Designing a minibinder against MazF

MazF is an endoribonuclease from Bacillaceae, the RNA-cleaving toxin of a toxin-antitoxin system. Its site here includes F36 and F37 on one helix, L102, N103, I105 and H106 on another, and the strand residues L43, L45, K78 and S79. Loop residues N34, L77 and F109 and the helical R85 also contribute.

Target sequence: MTYKAKQGDIIYLDFNPQKGREQRERRPAIIVSNNFFNQLSNLALVCPISNVNSDFPLNVILDKHTKTKGSVLCQHLKSLDLFERNASFIERIPDHLMQEVLNIIHSEF

The starting binder has 84 residues and meets this site with three strands and its first helix.

Starting binder: GIYIAALVVKSKKDLEKAIEEVFKHAKNGKILIFLVFPKTEKLLPVKLDPSDDLKKALEKIEKKLKEHGLTLEQFLAQASKASQ

The predicted pose of the binder on its target:
Amino acid sequence: MTYKAKQGDIIYLDFNPQKGREQRERRPAIIVSNNFFNQLSNLALVCPISNVNSDFPLNVILDKHTKTKGSVLCQHLKSLDLFERNASFIERIPDHLMQEVLNIIHSEF
Amino acid sequence: GIYIAALVVKSKKDLEKAIEEVFKHAKNGKILIFLVFPKTEKLLPVKLDPSDDLKKALEKIEKKLKEHGLTLEQFLAQASKASQ
């Protein structure tokens, strides 16, 4: 069953483009792109989630709001092919945190 | 609200449809689109005003591409080849 990208989903995916002889490193990320466009291809815009929390102003801390712990790195937005990176669903981020992430991303450009 | 979309389009007609869908879904919110180069996964951001029409949106997209040495046709060709 292929995962279908939805904005606000926290997912695991392979960020490491290493060869298959090395163990792939799966990391959490949040999908930030709109659902209509997510369904048109396997590409989605994601922000990685770091397991190290910091005071950096453009990070959004998840620790008390989700099962996934860490910080959303809003400056590290990437376009990734979720099928090739074996994306799998973890949970949905609360709406108020999603709005904070979107506000930060929009303000960066 | 804030509307963020990744545009992966293979033709000018598809781009125009995507822009129309962006305005439809944004509902007068703030708009940030990314032109996606699927082979390299590179992104070019383009801010649109919810009051823009299709013609203005296309002008902004072409201007951003020109700043990076690309025509609209070159962008669309790269997206088409990446699907192979």

All structures and effects on binding described here are computed predictions, not laboratory measurements. Every mutation is made in the binder, and each mutant is compared with the parent, the best design up to that point.

1. The first mutant changes V to Y at position 36 and P to Y at position 38, and it ranks level with the parent. In the second strand, Y36 rests against target L43 and S79, which valine only grazed. Loop position 38 makes no lasting contact in either form. Meanwhile binder E41 loses its salt bridge to target R85, and binder L43 leaves target K78, possibly offsetting the added packing. The parent stays.

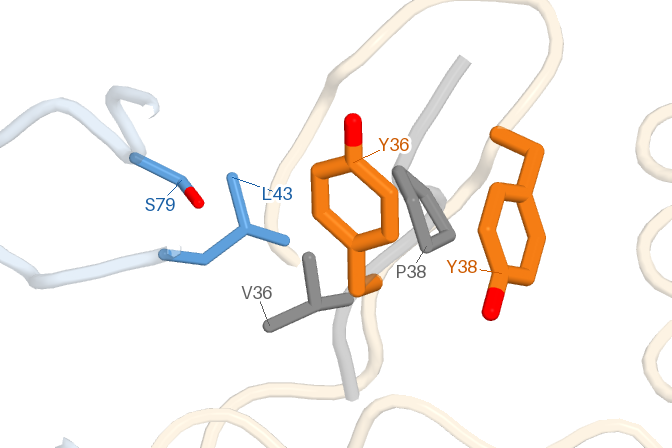
V to Y at position 36 and P to Y at position 38 beside target L43 and S79, with old side chains gray, new ones orange and target residues blue. The close-ups each come from a single predicted structure, whose polar contacts are dashed; only those that persist from model to model count as bonds in the text.

2. Four mutations come together: I to V at position 2, K to E at position 17, F to M at position 34 and L to I at position 44. The result is a predicted gain, and this mutant becomes the parent. V2 covers target L102, N103 and H106 as isoleucine did. The flexible M34 keeps target L45 and L77 but misses F109 in this model, while positions 17 and 44 remain off the interface. These contacts do not explain the gain, and no single mutation can be credited.

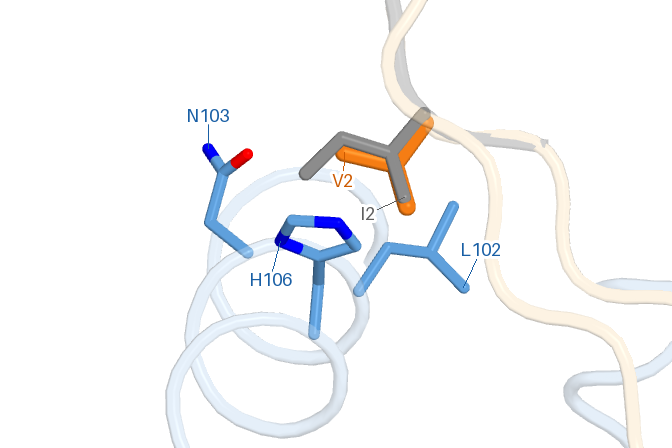
I to V at position 2, with target L102, N103 and H106.

3. With I to V at position 31 and L to N at position 43, computed binding is essentially unchanged. Position 31 only brushes target H106 either way. In the third strand, binder L43 lies against target L45, L77, K78 and S79, whereas the polar asparagine makes only glancing contacts. This parent apparently tolerates thinner packing there, and it is retained.

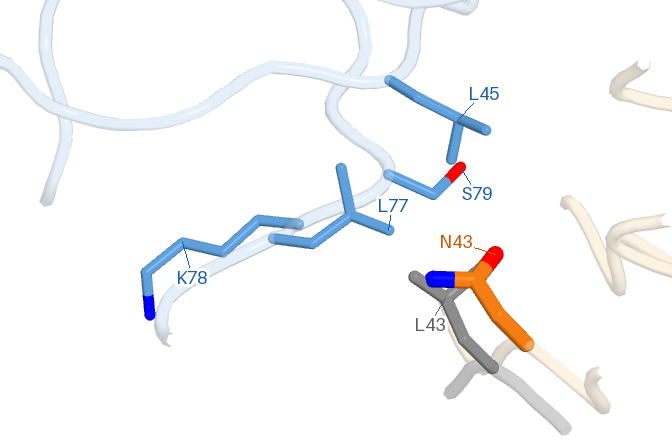
L to N at position 43, with target L45, L77, K78 and S79.

4. The next mutant carries V to S at position 2, E to I at position 21, K to H at position 30 and P to M at position 38. It ranks worse and is dropped. S2 trades packing on target N103 for a hydrogen bond, I21 shifts from target F36 to F37, H30 stays on target H106, and M38 settles against target L43. The first strand gains backbone hydrogen bonds to target N34 and N38, but binder Y3 and K47 lose their hydrogen bonds and M34 leaves target L77. The new contacts seem not to repay the disturbance.

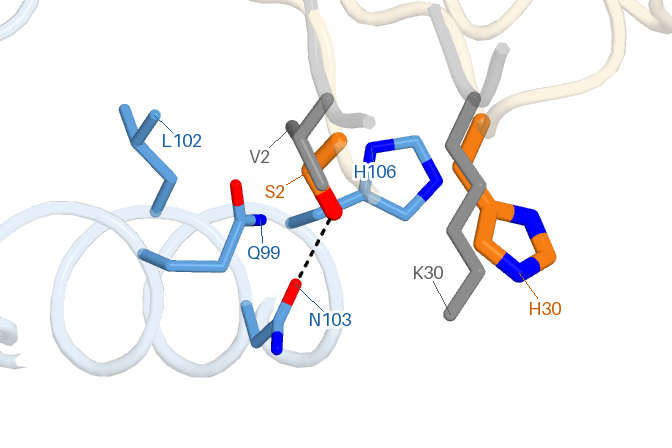
V to S at position 2 and K to H at position 30, with target Q99, L102, N103 and H106.

5. Changing K to E at position 30 and P to I at position 45 causes a large predicted loss, so the parent stands. Binder K30 had leaned on target H106, and P45 on target F109. The mutant cannot be placed reliably on the target, so its contacts are unknown. Either the charge reversal or the removal of proline's rigid ring could be responsible.

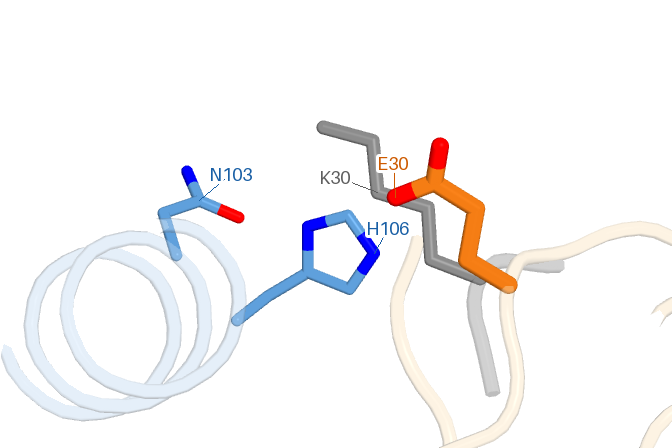
K to E at position 30, with target N103 and H106.

6. A mutant with Y to S at position 3 and L to I at position 32 is inferior by the score and is not kept. Binder Y3 both packs against target N34 and hydrogen-bonds to it, but the short serine hardly reaches it. I32 preserves the contacts with target H106 and F109, and binder M34 picks up F109. Losing the ring at position 3 is the more visible cost, though it is not isolated.

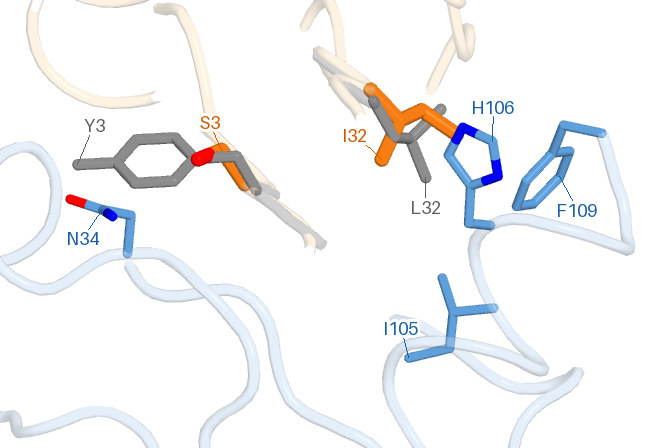
L to I at position 32 and Y to S at position 3, with target N34, I105, H106 and F109.

7. Y to F at position 3, combined with E to R at position 21, is predicted to bind far better and becomes the parent. Without the hydroxyl, F3 gives up the hydrogen bond to target N34, yet it still packs there and also meets target F37. In the first helix, R21 lies on target F36 as glutamate did. A wholly nonpolar ring plausibly suits the aromatic surface of F37.

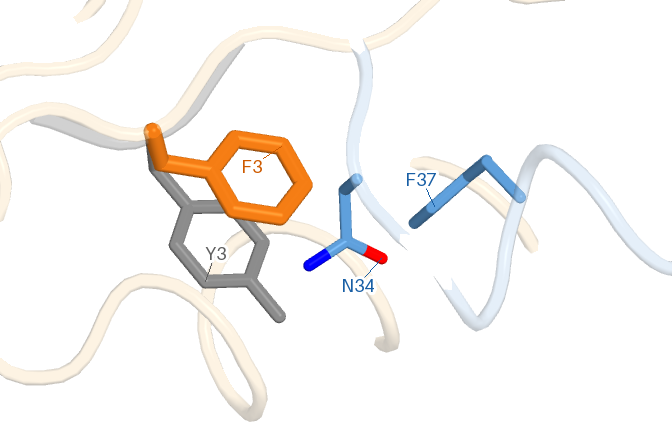
Y to F at position 3, with target N34 and F37.

8. Computed binding falls sharply with F to Y at position 3 and D to E at position 14. The restored tyrosine touches target N34 but loses F37, and no hydrogen bond returns. Position 14 is a conservative change away from the interface. Since R21 is still present, the comparison points to phenylalanine as the main source of the preceding gain. The parent keeps F3.

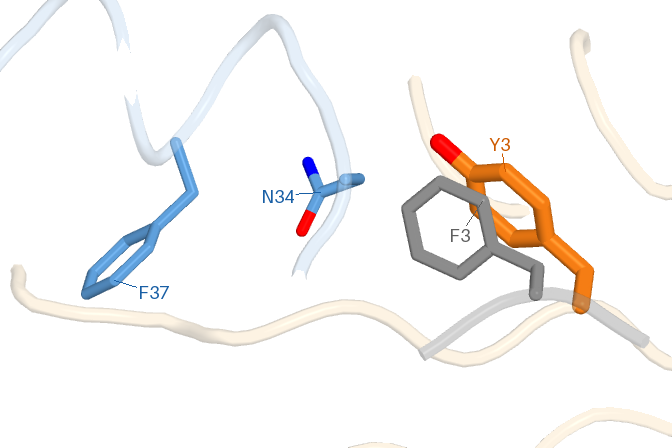
F to Y at position 3, with target N34 and F37.

9. Replacing I with Y at position 4 and A with E at position 5 gives a mutant that ranks far worse and is discarded. Binder I4 pairs its backbone with target N34 and packs against target L102 and I105. The larger Y4 loses that pairing and I105, spreading onto target V32, S33 and L45, while E5 leaves target F37 to hydrogen-bond with N34. Binder A6 takes over the backbone bond, and A6 and V8 replace F3 and L7 on F37. The first strand appears to have slipped out of register.

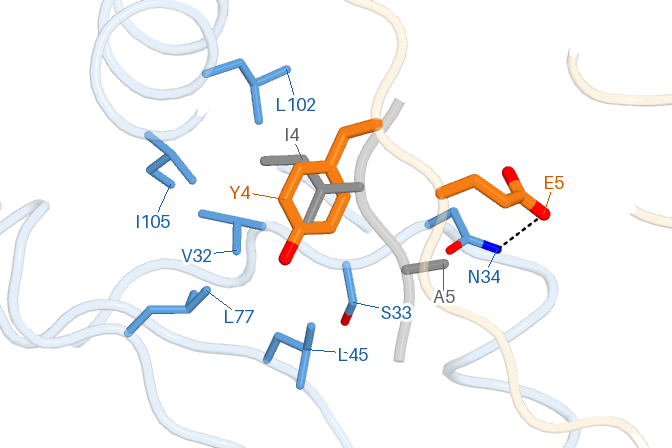
I to Y at position 4 and A to E at position 5, with target V32, S33, N34, L45, L77, L102 and I105.

10. The pair A to G at position 6 and R to E at position 21 is superior by the score and is carried forward. Glycine gives up alanine's packing on target L45 and only skims L45 and F37. E21 now reaches target F37 as well as F36, presumably through the nonpolar part of its side chain. Removing a methyl group may let the binder settle closer, but the two effects cannot be separated.

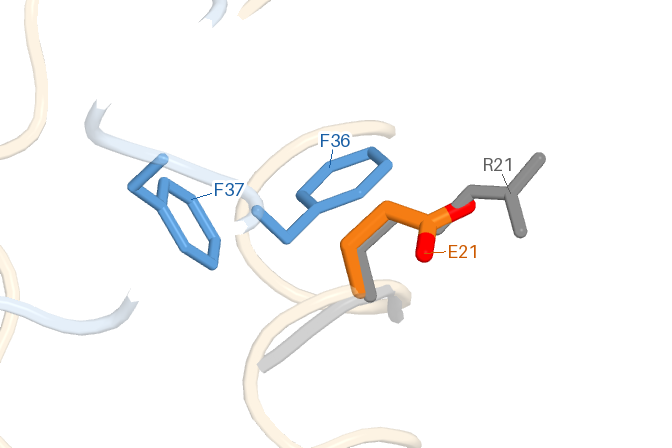
R to E at position 21, with target F36 and F37.

11. This mutant has I to K at position 31, P to E at position 38, P to R at position 45 and K to N at position 47. Its predicted loss is large, and the parent is unchanged. No dependable bound arrangement emerges. In the parent, I31 grazes target H106, P38 touches target L43, P45 lies on target F109, and K47 packs on H106 and F109 while hydrogen-bonding to the H106 backbone. As in mutant 5, P45 is replaced, which casts suspicion on that change without proving it harmful.

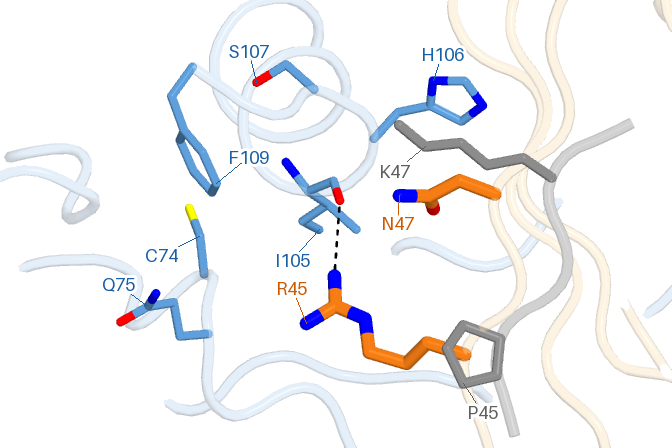
K to N at position 47 and P to R at position 45, with target C74, Q75, I105, H106, S107 and F109.

12. With I to L at position 31 and M to I at position 34, computed binding goes down, and neither mutation is kept. Position 31 remains marginal to target H106. In this parent M34 spans target L45, L77 and F109, but the shorter, branched isoleucine misses F109. Binder P38 also leaves target L43, and binder L43 leaves target S79. Methionine may fit the neighboring packing better, since reach alone is a poor explanation: F34 also touched F109.

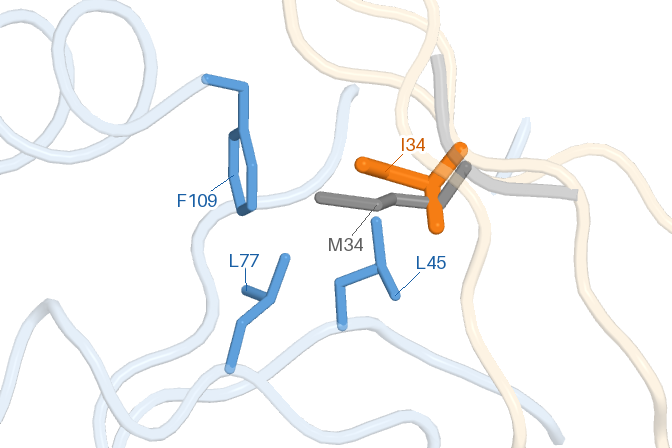
M to I at position 34, with target L45, L77 and F109.

13. V to I at position 2 together with I to E at position 4 is far inferior by the score and is set aside. E4 retains the backbone bond to target N34 but no longer packs on target L102 or I105. I2 keeps only target H106, and binder E21 loses target F37. Isoleucine served at position 2 in the starting design, so the likelier cause is a carboxylate facing a hydrophobic patch.

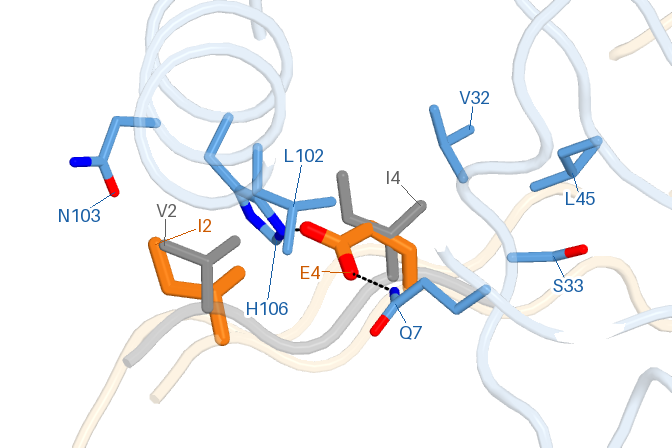
I to E at position 4 and V to I at position 2, with target Q7, V32, S33, L45, L102, N103 and H106.

14. The mutations V to Y at position 2, A to N at position 5, V to Y at position 8 and L to I at position 32 rank far worse as a set, leaving the parent in place. Both tyrosines keep their predecessors' partners, while I32 loses target I105. N5 hydrogen-bonds to the backbone of target F37 instead of packing on it, and binder F3, L7 and E21 all lose F37. A larger, polar residue at position 5 may disrupt this cluster.

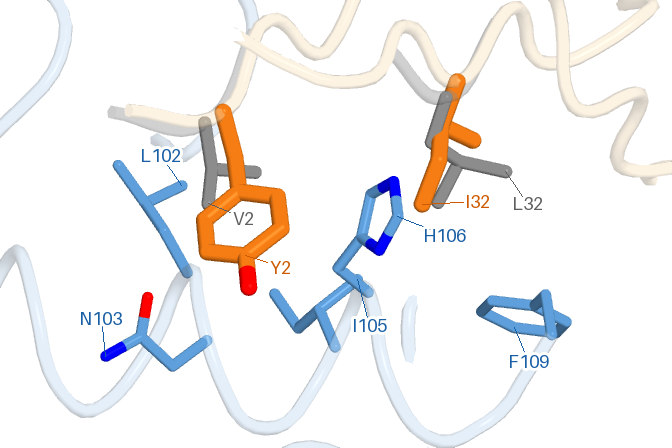
V to Y at position 2 and L to I at position 32, with target L102, N103, I105, H106 and F109.

15. A large predicted loss follows L to A at position 7 and V to K at position 36, so both are dropped. Alanine is too short to reach target F37 as leucine did. K36 packs on target S79, but binder P38 leaves target L43, binder L43 leaves target L45, and the salt bridge from binder E41 to target R85 breaks. Both the missing leucine and the added charge could contribute.

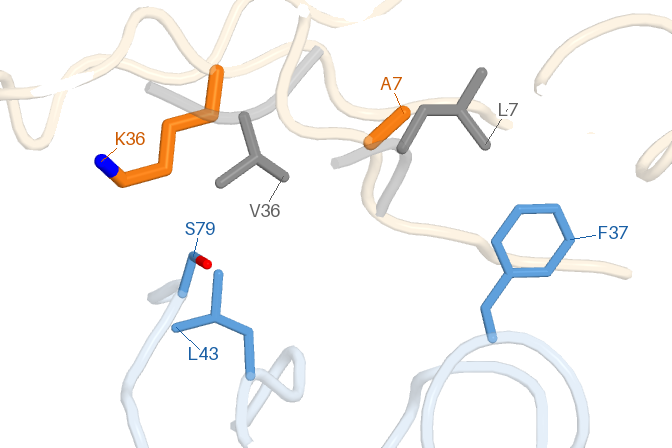
V to K at position 36 and L to A at position 7, with target F37, L43 and S79.

16. V to I at position 2 with E to H at position 41 ranks about the same, and the parent is retained. I2 keeps target L102, N103 and H106, which supports blaming E4 in mutant 13. H41 exchanges the salt bridge with target R85 for a hydrogen bond to the backbone of target S79, and binder P38 loses target L43. As in mutant 1, the salt bridge appears replaceable.

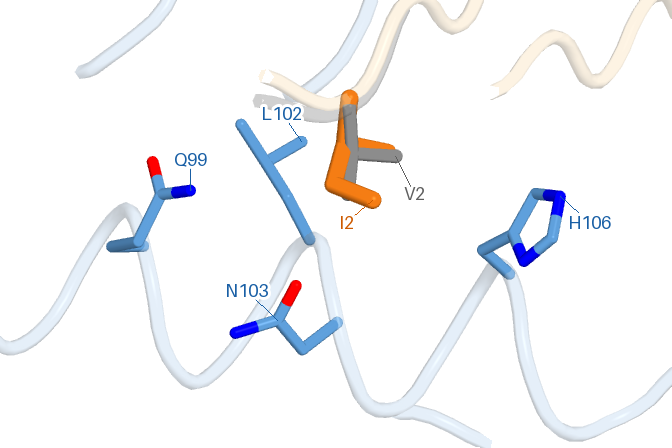
V to I at position 2, with target Q99, L102, N103 and H106.

17. A mutant with A to Q at position 5, I to L at position 31, M to L at position 34 and K to R at position 47 is predicted to bind much worse and is not kept. Q5 turns from target F37 to hydrogen-bond with target N34, and binder F3, L7 and V22 also lose F37. L31 still only skims target H106. R47 retains the backbone bond to H106, but it and L34 both lose target F109. Binder E41 gains target L80, seemingly little recompense for uncovering these aromatic residues.

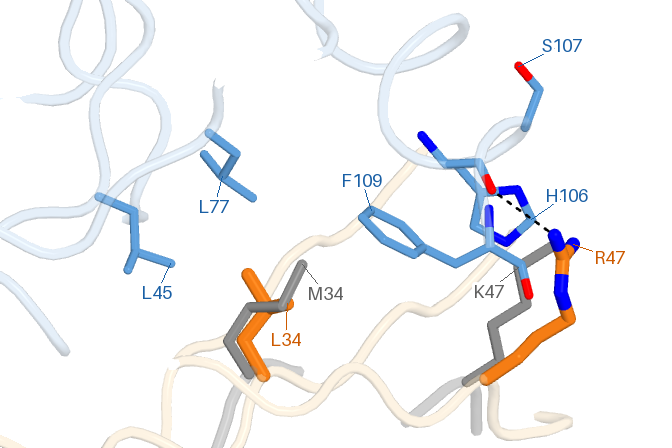
K to R at position 47 and M to L at position 34, with target L45, L77, H106, S107 and F109.

18. E to W at position 21 with L to N at position 43 sends computed binding steeply down, and the parent stays. W21 touches target F37 but not F36, while binder F3, A5 and L7 all lose F37. N43 keeps only target S79, and binder E41 gains target L80. Because N43 was tolerated in mutant 3, albeit in an earlier parent, the bulky tryptophan probably crowds the first strand away from F37.

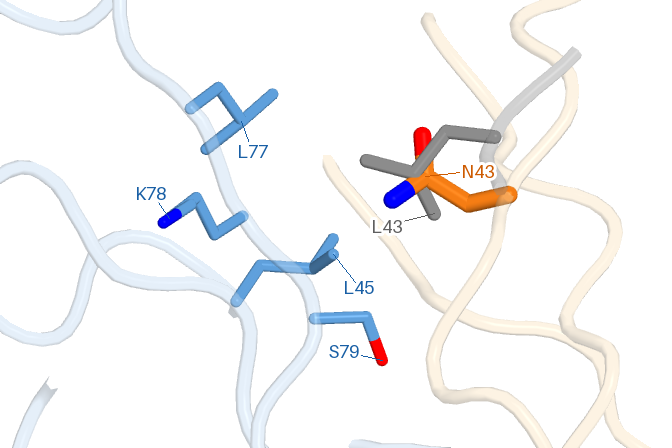
L to N at position 43, with target L45, L77, K78 and S79.

The best design is mutant 10, which ranks far better than the start and has a confidently predicted interface. It carries V2, F3, G6, E17, M34 and I44, with position 21 back at its original glutamate.

Final binder: GVFIAGLVVKSKKDLEEAIEEVFKHAKNGKILIMLVFPKTEKLIPVKLDPSDDLKKALEKIEKKLKEHGLTLEQFLAQASKASQ

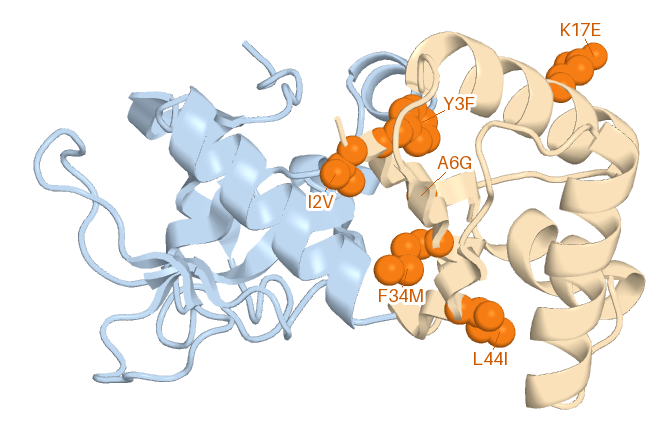
The final complex, with the target pale blue, the binder pale orange and side chains that differ from the start shown as orange spheres.

The predictions favor a first strand that pairs with target N34 through the backbone of position 4 and presents nonpolar side chains on both faces. On one face, valine or isoleucine at position 2 and isoleucine at position 4 meet the target helix bearing L102, I105 and H106. On the other, phenylalanine at position 3, alanine at position 5 and leucine at position 7 gather around target F37, joined by binder E21 and V22. Glycine suits position 6, at least alongside E21.

Around target H106 and F109, the models favor keeping binder K30, L32, M34, P45 and K47, although these are only ever changed in combination. Binder positions 41 and 43 appear more forgiving. The changes to avoid are charge or extra bulk at position 4, larger polar residues at position 5, tryptophan at position 21 and replacement of P45. Above all, new hydrogen bonds do not make up for lost packing on target F37 in these predictions.